Designing a nanobody against SoxS

The surface that the nanobody is to cover on SoxS, a bacterial regulatory protein, is built mostly from helices, with a few loop residues between them. It mixes aliphatic and aromatic side chains with polar and charged ones.

Target sequence: MSHQKIIQDLIAWIDEHIDQPLNIDVVAKKSGYSKWYLQRMFRTVTHQTLGDYIRQRRLLLAAVELRTTERPIFDIAMDLGYVSQQTFSRVFRRQFDRTPSDYRHRL

Starting nanobody (VHH) sequence: QVQLQESGGGLVQAGGSLRLSCTASGRTFLIFLMGWFRQAPGKEREFVATVLSNRRITDYADSVKGRFTISRDNAKNTVYLQMNSLKPEDTAVYYCAAIDVSPGGSPLQFRYWGQGTQVTVSS

Predicted starting complex, target first:
Amino acid sequence: MSHQKIIQDLIAWIDEHIDQPLNIDVVAKKSGYSKWYLQRMFRTVTHQTLGDYIRQRRLLLAAVELRTTERPIFDIAMDLGYVSQQTFSRVFRRQFDRTPSDYRHRL
Amino acid sequence: QVQLQESGGGLVQAGGSLRLSCTASGRTFLIFLMGWFRQAPGKEREFVATVLSNRRITDYADSVKGRFTISRDNAKNTVYLQMNSLKPEDTAVYYCAAIDVSPGGSPLQFRYWGQGTQVTVSS
């Protein structure tokens, strides 16, 4: 099985579980590869680290939830594993050039 | 780059059903949000439905809620639109669209588009 096929299948699994606890240990166990080998394959195929991929996908999940639900911003941040709403807002603004509140209200 | 191809359009009587499919190819790991838009003759393209990569978060235009269901098969890189209780006003070209993981951009700004599939609902 090619590295591309392995990573494509893994990405499909990650995307289906993106709103659940995921870390490198969980993903490596699912894949059956060592953490080091998995990271090497993932970077070769996607040109980014597994951690960066998961982080970016979770920020996109937050953006969709902000526009499609009325969930409190605090709850969205905590569910995505941020230590505080303040930290989440800083990271979100860096990615989307506006705060979560502004983004929700289409500002 | 990502390519999107729609299928499943056609002619159907009012009250009938159709299922549209959209298959993504190329660098599909870039795709996060997939959805459907439609454009009737002489009108602007309008949002129909979206589904997130986790398959649990969906959104619908008010005009189609309760009648249309969007779903997604990540292993096949395919999104589906099940259209029930079709009305003549649903007649349009339906476009598949996708958002990638793009730094600095809006995640609701669809970057990839299919060429469209015609849906015609006769009375």

Every structure and every effect on binding described here is computed, not measured. Residues are numbered sequentially along each chain, not by an antibody scheme. Each round makes substitutions in the binding loops (CDR1, CDR2 and CDR3) of the current lead, the best design so far.

Round 1. Problem: What does I31L+N54Y+V101L, one substitution in each loop, do to the starting design? Solution: It is expected to hurt and is dropped. Two aliphatic side chains change shape and a small amide becomes an aromatic ring. Neither the start nor the variant can be placed reliably on SoxS, so contacts cannot explain the result.

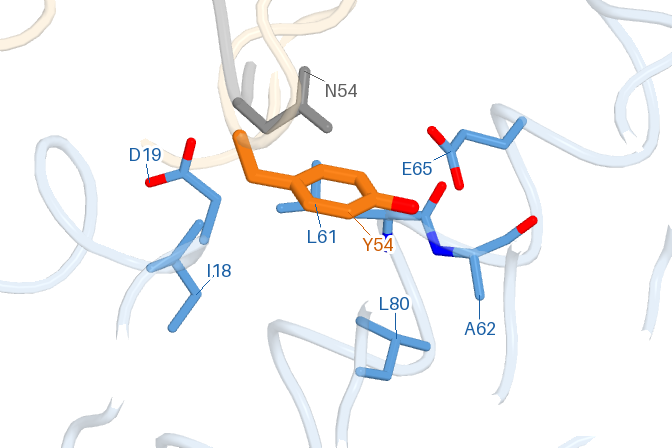
Binder N54Y near target I18, D19, L61 and E65, with the old binder overlaid on the new pose, the old side chain gray, the new one orange and target residues blue. The close-ups each come from a single predicted structure, whose polar contacts are dashed; only those that persist from model to model count as bonds in the text.

Round 2. Problem: How does F29T in CDR1 fare? Solution: It underperforms in silico, and the start remains the current lead. An aromatic ring gives way to a small polar side chain, but the binding geometry is too uncertain to show why that matters.

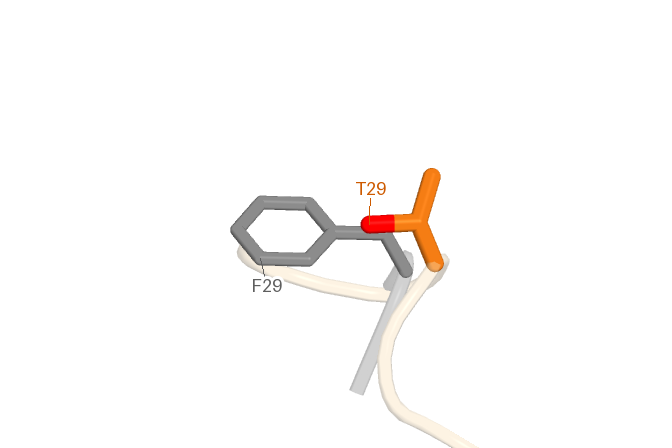
Binder F29T, with no target residue near enough to draw.

Round 3. Problem: What follows when I31R puts a positive charge in CDR1? Solution: Predicted affinity decreases, so isoleucine stays. The nanobody still has no dependable placement from which to infer a cause.

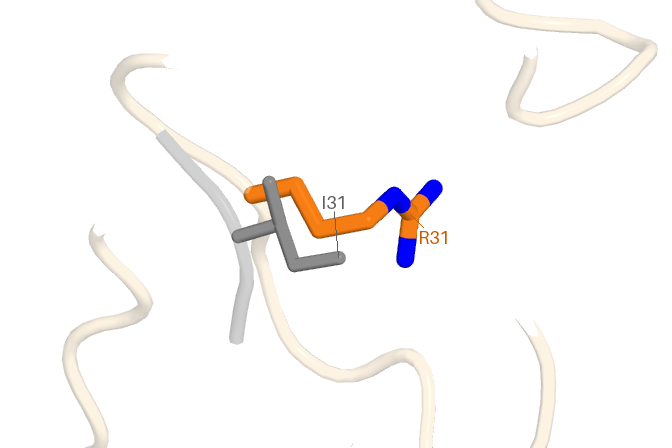
Binder I31R, with no target residue in drawing range.

Round 4. Problem: How does L33D+S53N+G105I, spread over all three loops, compare with the start? Solution: The calculation disfavors it, and it is set aside. It adds a charge to CDR1, an amide to CDR2 and bulk to CDR3. With the pose unresolved and three changes at once, none can be singled out.

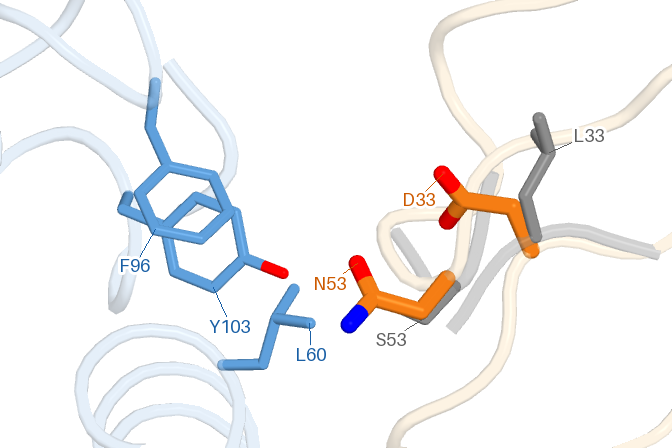
Binder S53N and L33D, with target L60, F96 and Y103.

Round 5. Problem: What does S53L in CDR2 do? Solution: It is expected to help, and the variant becomes the current lead. The nanobody now takes a well-defined pose, although binder L53 makes no consistent contact with SoxS. The benefit of replacing a small hydroxyl side chain with a hydrophobic one may therefore be indirect, perhaps through the shape of the loop.

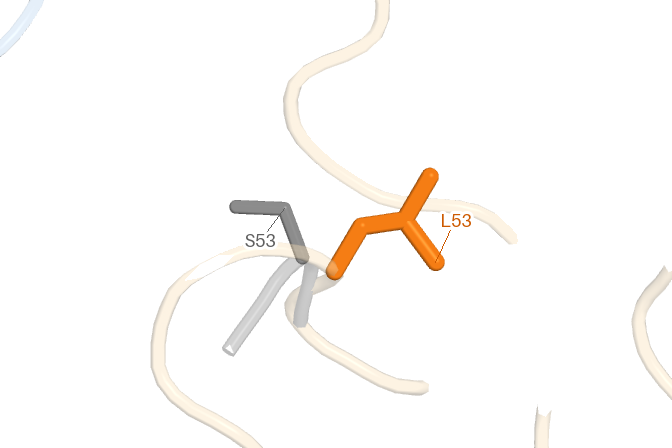
Binder S53L, with no target residue close enough to show.

Round 6. Problem: What happens when V101N makes a CDR3 position polar? Solution: Predicted affinity is essentially unchanged, and the current lead keeps valine. Both residues hydrogen-bond through their backbone to target Q48 and rest against target Y53 and Q56, while asparagine also reaches target R57. Elsewhere, binder P107 gains contact with target Y103 and binder L108 loses target L60, so gains and losses may cancel.

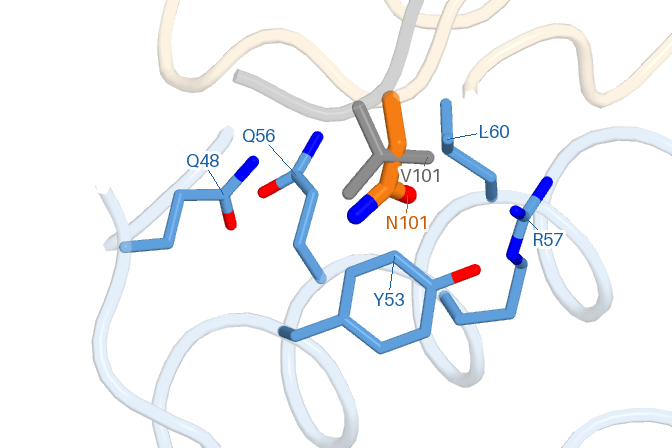
Binder V101N among target Q48, Y53, Q56 and R57.

Round 7. Problem: What is the effect of L52G+V101W+G105R, in CDR2 and CDR3? Solution: It is strongly disfavored by the calculation and is discarded. In the current lead, binder L52 lies against target V64, binder V101 sits on target Y53 and Q56, and binder G105 grazes target Q95. The variant has no reliable pose. Removing a hydrophobic contact or crowding in two large side chains could each be responsible.

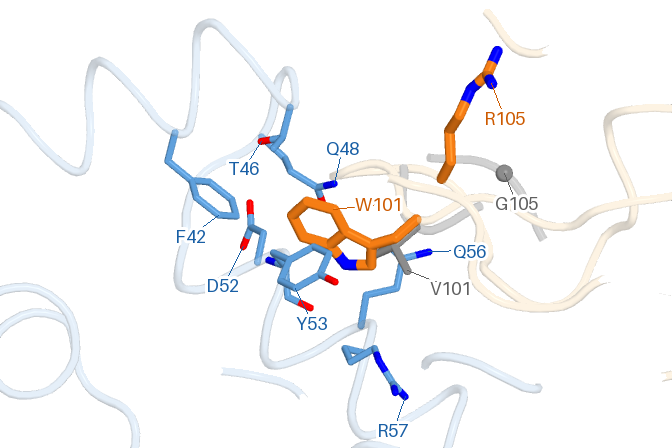
Binder V101W and G105R, with target residues including Q48, Y53, Q56 and R57.

Round 8. Problem: How does P103S in CDR3 fare? Solution: Predicted affinity decreases sharply, and the current lead stands. Binder P103 rests against target Q48, whereas the serine variant cannot be placed with confidence. Proline restricts the backbone, so a looser loop is one possible cause in this particular sequence.

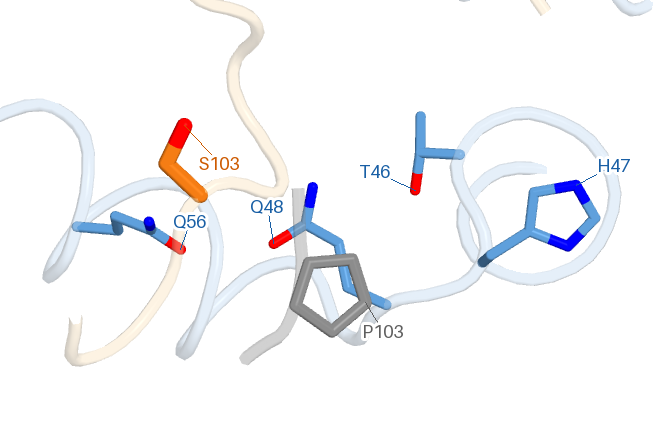
Binder P103S beside target T46, H47, Q48 and Q56.

Round 9. Problem: What comes of shortening a CDR1 side chain with R27A? Solution: The variant underperforms in silico, so arginine is retained. Binder R27 hydrogen-bonds to target H47 and to the backbone of target V45. Alanine makes no lasting contact, and the pose changes, which suggests that arginine's long reach and hydrogen-bond donors help orient the nanobody.

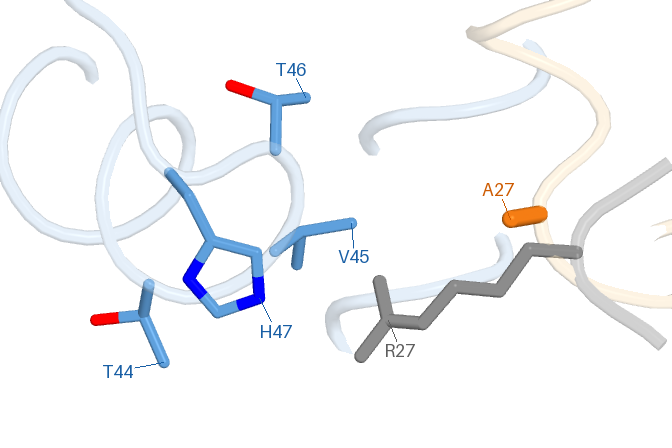
Binder R27A near target T44, V45, T46 and H47.

Round 10. Problem: What does L52V+L53V+P103S, in CDR2 and CDR3, do? Solution: It outperforms the current lead in silico, and all three substitutions are carried forward. Binder V52 keeps the contact with target V64, binder V53 gains a backbone hydrogen bond to target R57, and binder L108 picks up target Y103. Binder S103 only brushes target Q48 and Q56. No single substitution can take the credit, but because P103S alone is strongly disfavored in round 8, its effect appears to depend on the accompanying CDR2 residues.

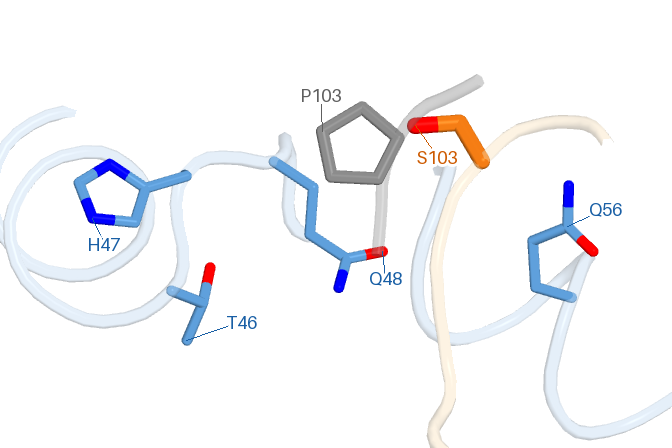
Binder P103S with target T46, H47, Q48 and Q56.

Round 11. Problem: How does F29L+F32D+S106Y, in CDR1 and CDR3, compare? Solution: It is expected to hurt badly and is not kept. Beforehand, binder F29 touches target Q4, Q8 and V45, binder F32 nestles against target R57, L60, L61 and V64, and binder S106 has no regular partner. Afterward, no dependable pose remains. Putting a charged aspartate on that largely hydrophobic patch is a plausible cause, though F32D is not tested alone.

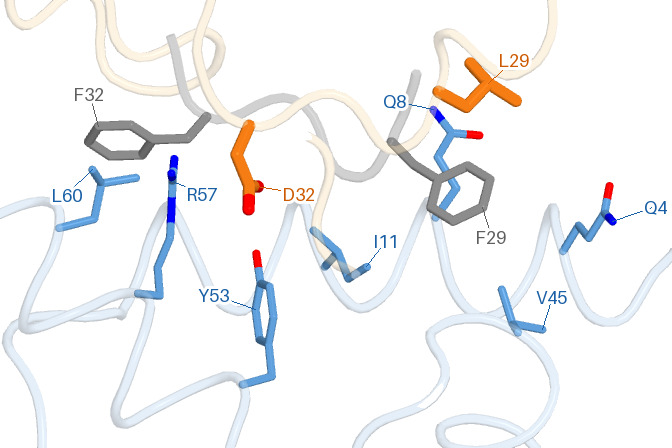
Binder F29L and F32D, with target residues including Q4, Q8, V45, R57 and L60.

Round 12. Problem: What happens when I31L swaps one isomer for another in CDR1? Solution: Predicted affinity decreases steeply, and isoleucine stays. Binder I31 only skims target R57, and leucine holds no steady contact. Binder V101 gains contact with target R57, but binder V53 loses its hydrogen bond to that residue, and binder P107 and L108 lose target F96 and Y103, respectively. Such scattered changes suggest that side-chain branching here influences how the loops sit.

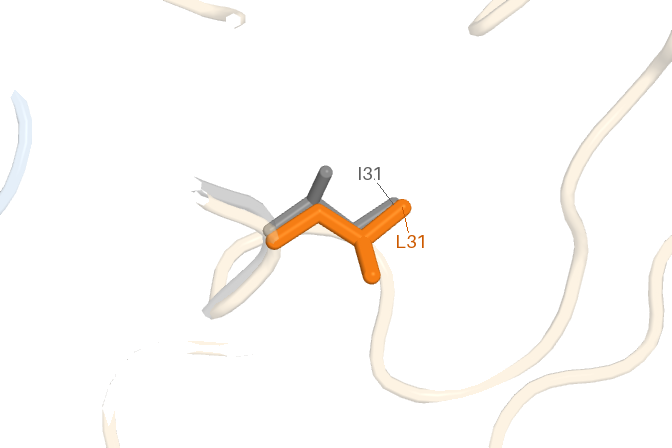
Binder I31L, with no target residue near enough to draw.

Round 13. Problem: What does I99S in CDR3 do? Solution: The calculation disfavors it, leaving the current lead in place. Neither residue consistently touches SoxS. Even so, binder L30 loses target T46, binder L108 loses target Y103, and the backbone hydrogen bond from binder V101 to target Q48 disappears. Isoleucine may support the contacting loops from behind.

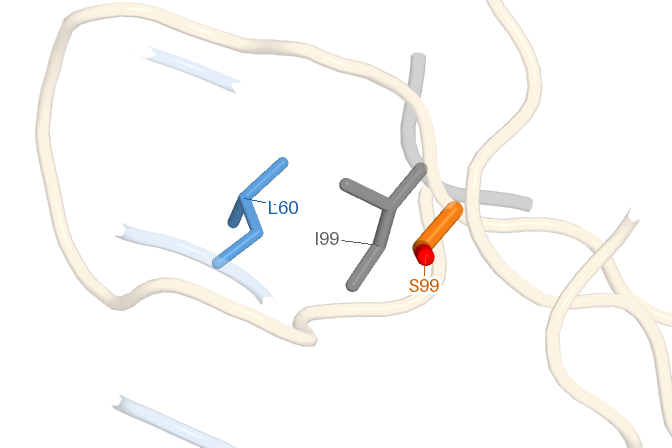
Binder I99S with target L60.

Round 14. Problem: How does I57K in CDR2 fare? Solution: It underperforms by a wide margin in silico and is dropped. Binder I57 lightly touches target L61, V64 and E65, while the lysine variant has no trustworthy pose. Lysine might seem a natural partner for the glutamate, but its charge may be poorly suited to the two hydrophobic neighbors.

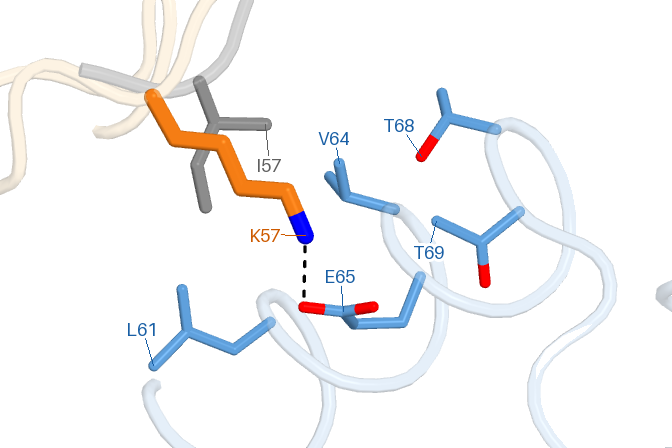
Binder I57K near target L61, V64, E65 and T68.

Round 15. Problem: What follows from N54D+I99N+S102D, in CDR2 and CDR3? Solution: Predicted affinity decreases greatly, and none is kept. In the current lead, binder N54 touches and hydrogen-bonds to target D15, binder S102 makes a backbone hydrogen bond to target Q56, and binder I99 has no stable contact. The variant lacks a settled pose. Repulsion between binder D54 and target D15 is a reasonable guess, but the other two substitutions could also contribute.

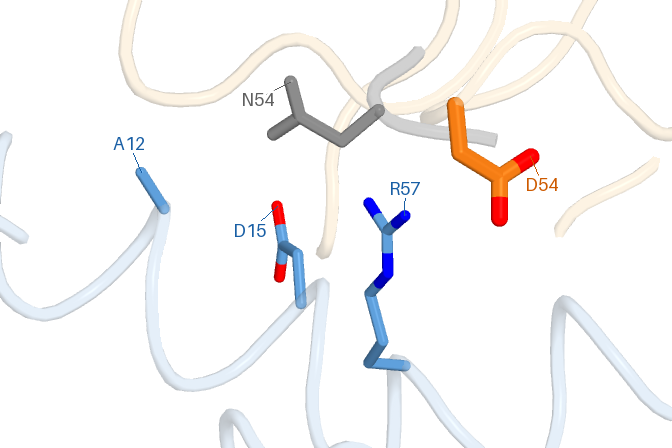
Binder N54D with target A12, D15 and R57.

Round 16. Problem: What does F29L in CDR1 do by itself? Solution: Predicted affinity increases, making this the current lead. Leucine keeps the contact with target Q8 but gives up target Q4 and V45, and binder V101 loses its hydrogen bond to target Q48. In return, binder N54 meets target A12 and binder R55 hydrogen-bonds to the backbone of target E16. A smaller, still hydrophobic residue may let CDR2 settle closer. The result also points toward F32D or S106Y as the trouble in round 11.

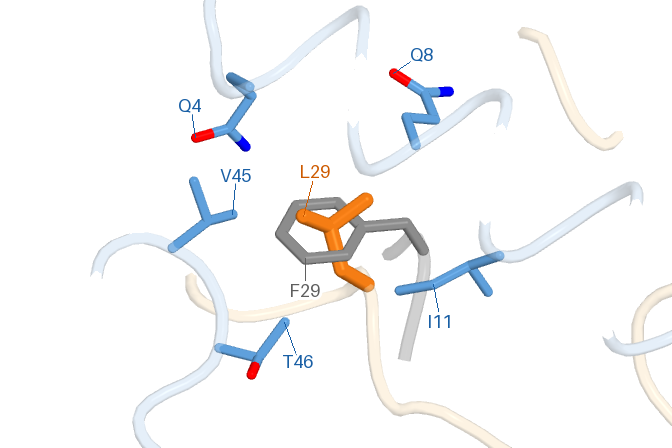
Binder F29L among target Q4, Q8, I11 and V45.

Round 17. Problem: How does I31L fare now that CDR1 carries L29? Solution: It is again strongly disfavored by the calculation and is left out. Binder L31 makes a backbone hydrogen bond to target R57, which isoleucine only grazes. However, both CDR2 contacts gained in round 16 vanish, and binder L108 loses target A63. The new bond apparently cannot offset the disturbance elsewhere.

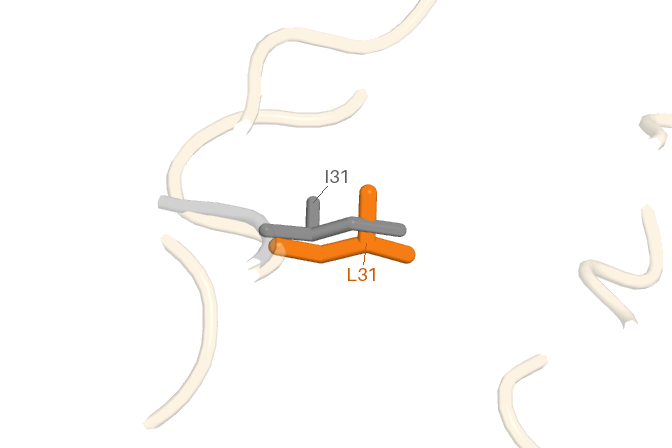
Binder I31L, with no target residue in drawing range.

Round 18. Problem: What happens when L30N puts an amide in CDR1? Solution: It is expected to hurt considerably, so leucine remains. Binder L30 lies against target T46 and Y53. Asparagine still touches target T46 and hydrogen-bonds to its backbone, but leaves the tyrosine. Binder L108 trades target V64 for L60, binder P107 loses target Y103, and binder R55 loses its bond to target E16. Hydrophobic packing here seems to be worth more than the added hydrogen bond.

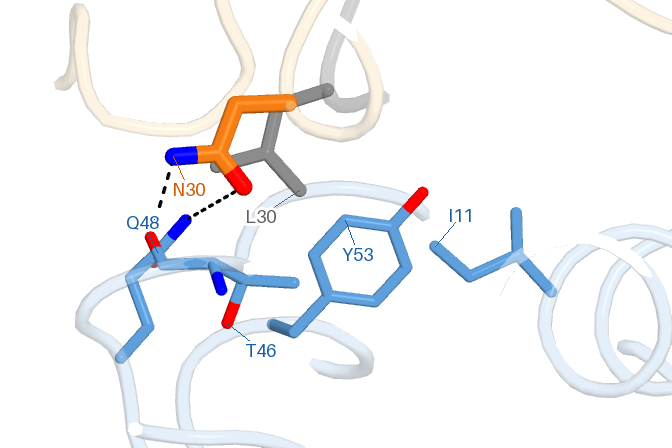
Binder L30N near target I11, T46, Q48 and Y53.

The best design overall comes from round 16 and differs from the start by F29L+L52V+S53V+P103S. It far outperforms the start in silico, and its interface is predicted with confidence.

Final sequence: QVQLQESGGGLVQAGGSLRLSCTASGRTLLIFLMGWFRQAPGKEREFVATVVVNRRITDYADSVKGRFTISRDNAKNTVYLQMNSLKPEDTAVYYCAAIDVSSGGSPLQFRYWGQGTQVTVSS

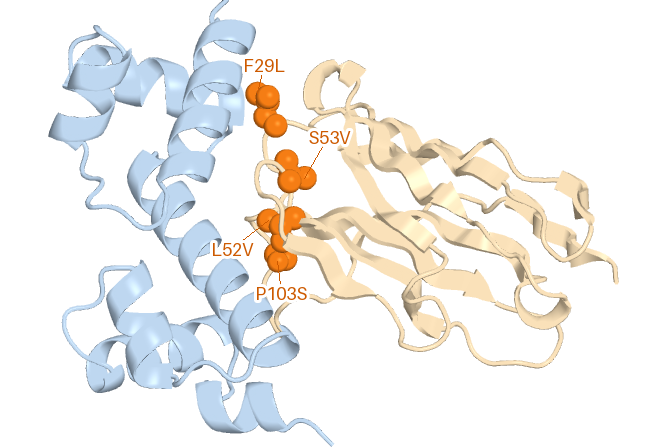
The whole final complex, with SoxS pale blue, the nanobody pale orange and the side chains that differ from the start as orange spheres.

Against SoxS, the predictions favor hydrophobic packing bordered by hydrogen bonds. An aromatic binder F32 covers target R57, L60, L61 and V64, and an aliphatic binder L30 meets target T46 and Y53. In CDR3, binder P107 lies on target A63, F96 and Y103, and binder L108 on target A63 and V64. Binder V101 contacts target Y53 and Q56, where asparagine serves about equally well.

The favored polar contacts join binder R27 to target H47, binder N54 to target D15, binder R55 to the backbone of target D15 and E16, and the backbone of binder V53 to target R57. The calculation also prefers leucine at binder position 29, valines at 52 and 53 in combination with serine at 103, and isoleucines at 31, 57 and 99, even though those three touch the target little or not at all.

The predictions argue against shortening binder R27 to alanine, putting leucine at 31, or placing polar or charged side chains at 30, 57 and 99. Acidic residues at binder positions 32 and 54 and bulky ones at 101 and 105 also look unpromising, although that evidence comes only from combined substitutions.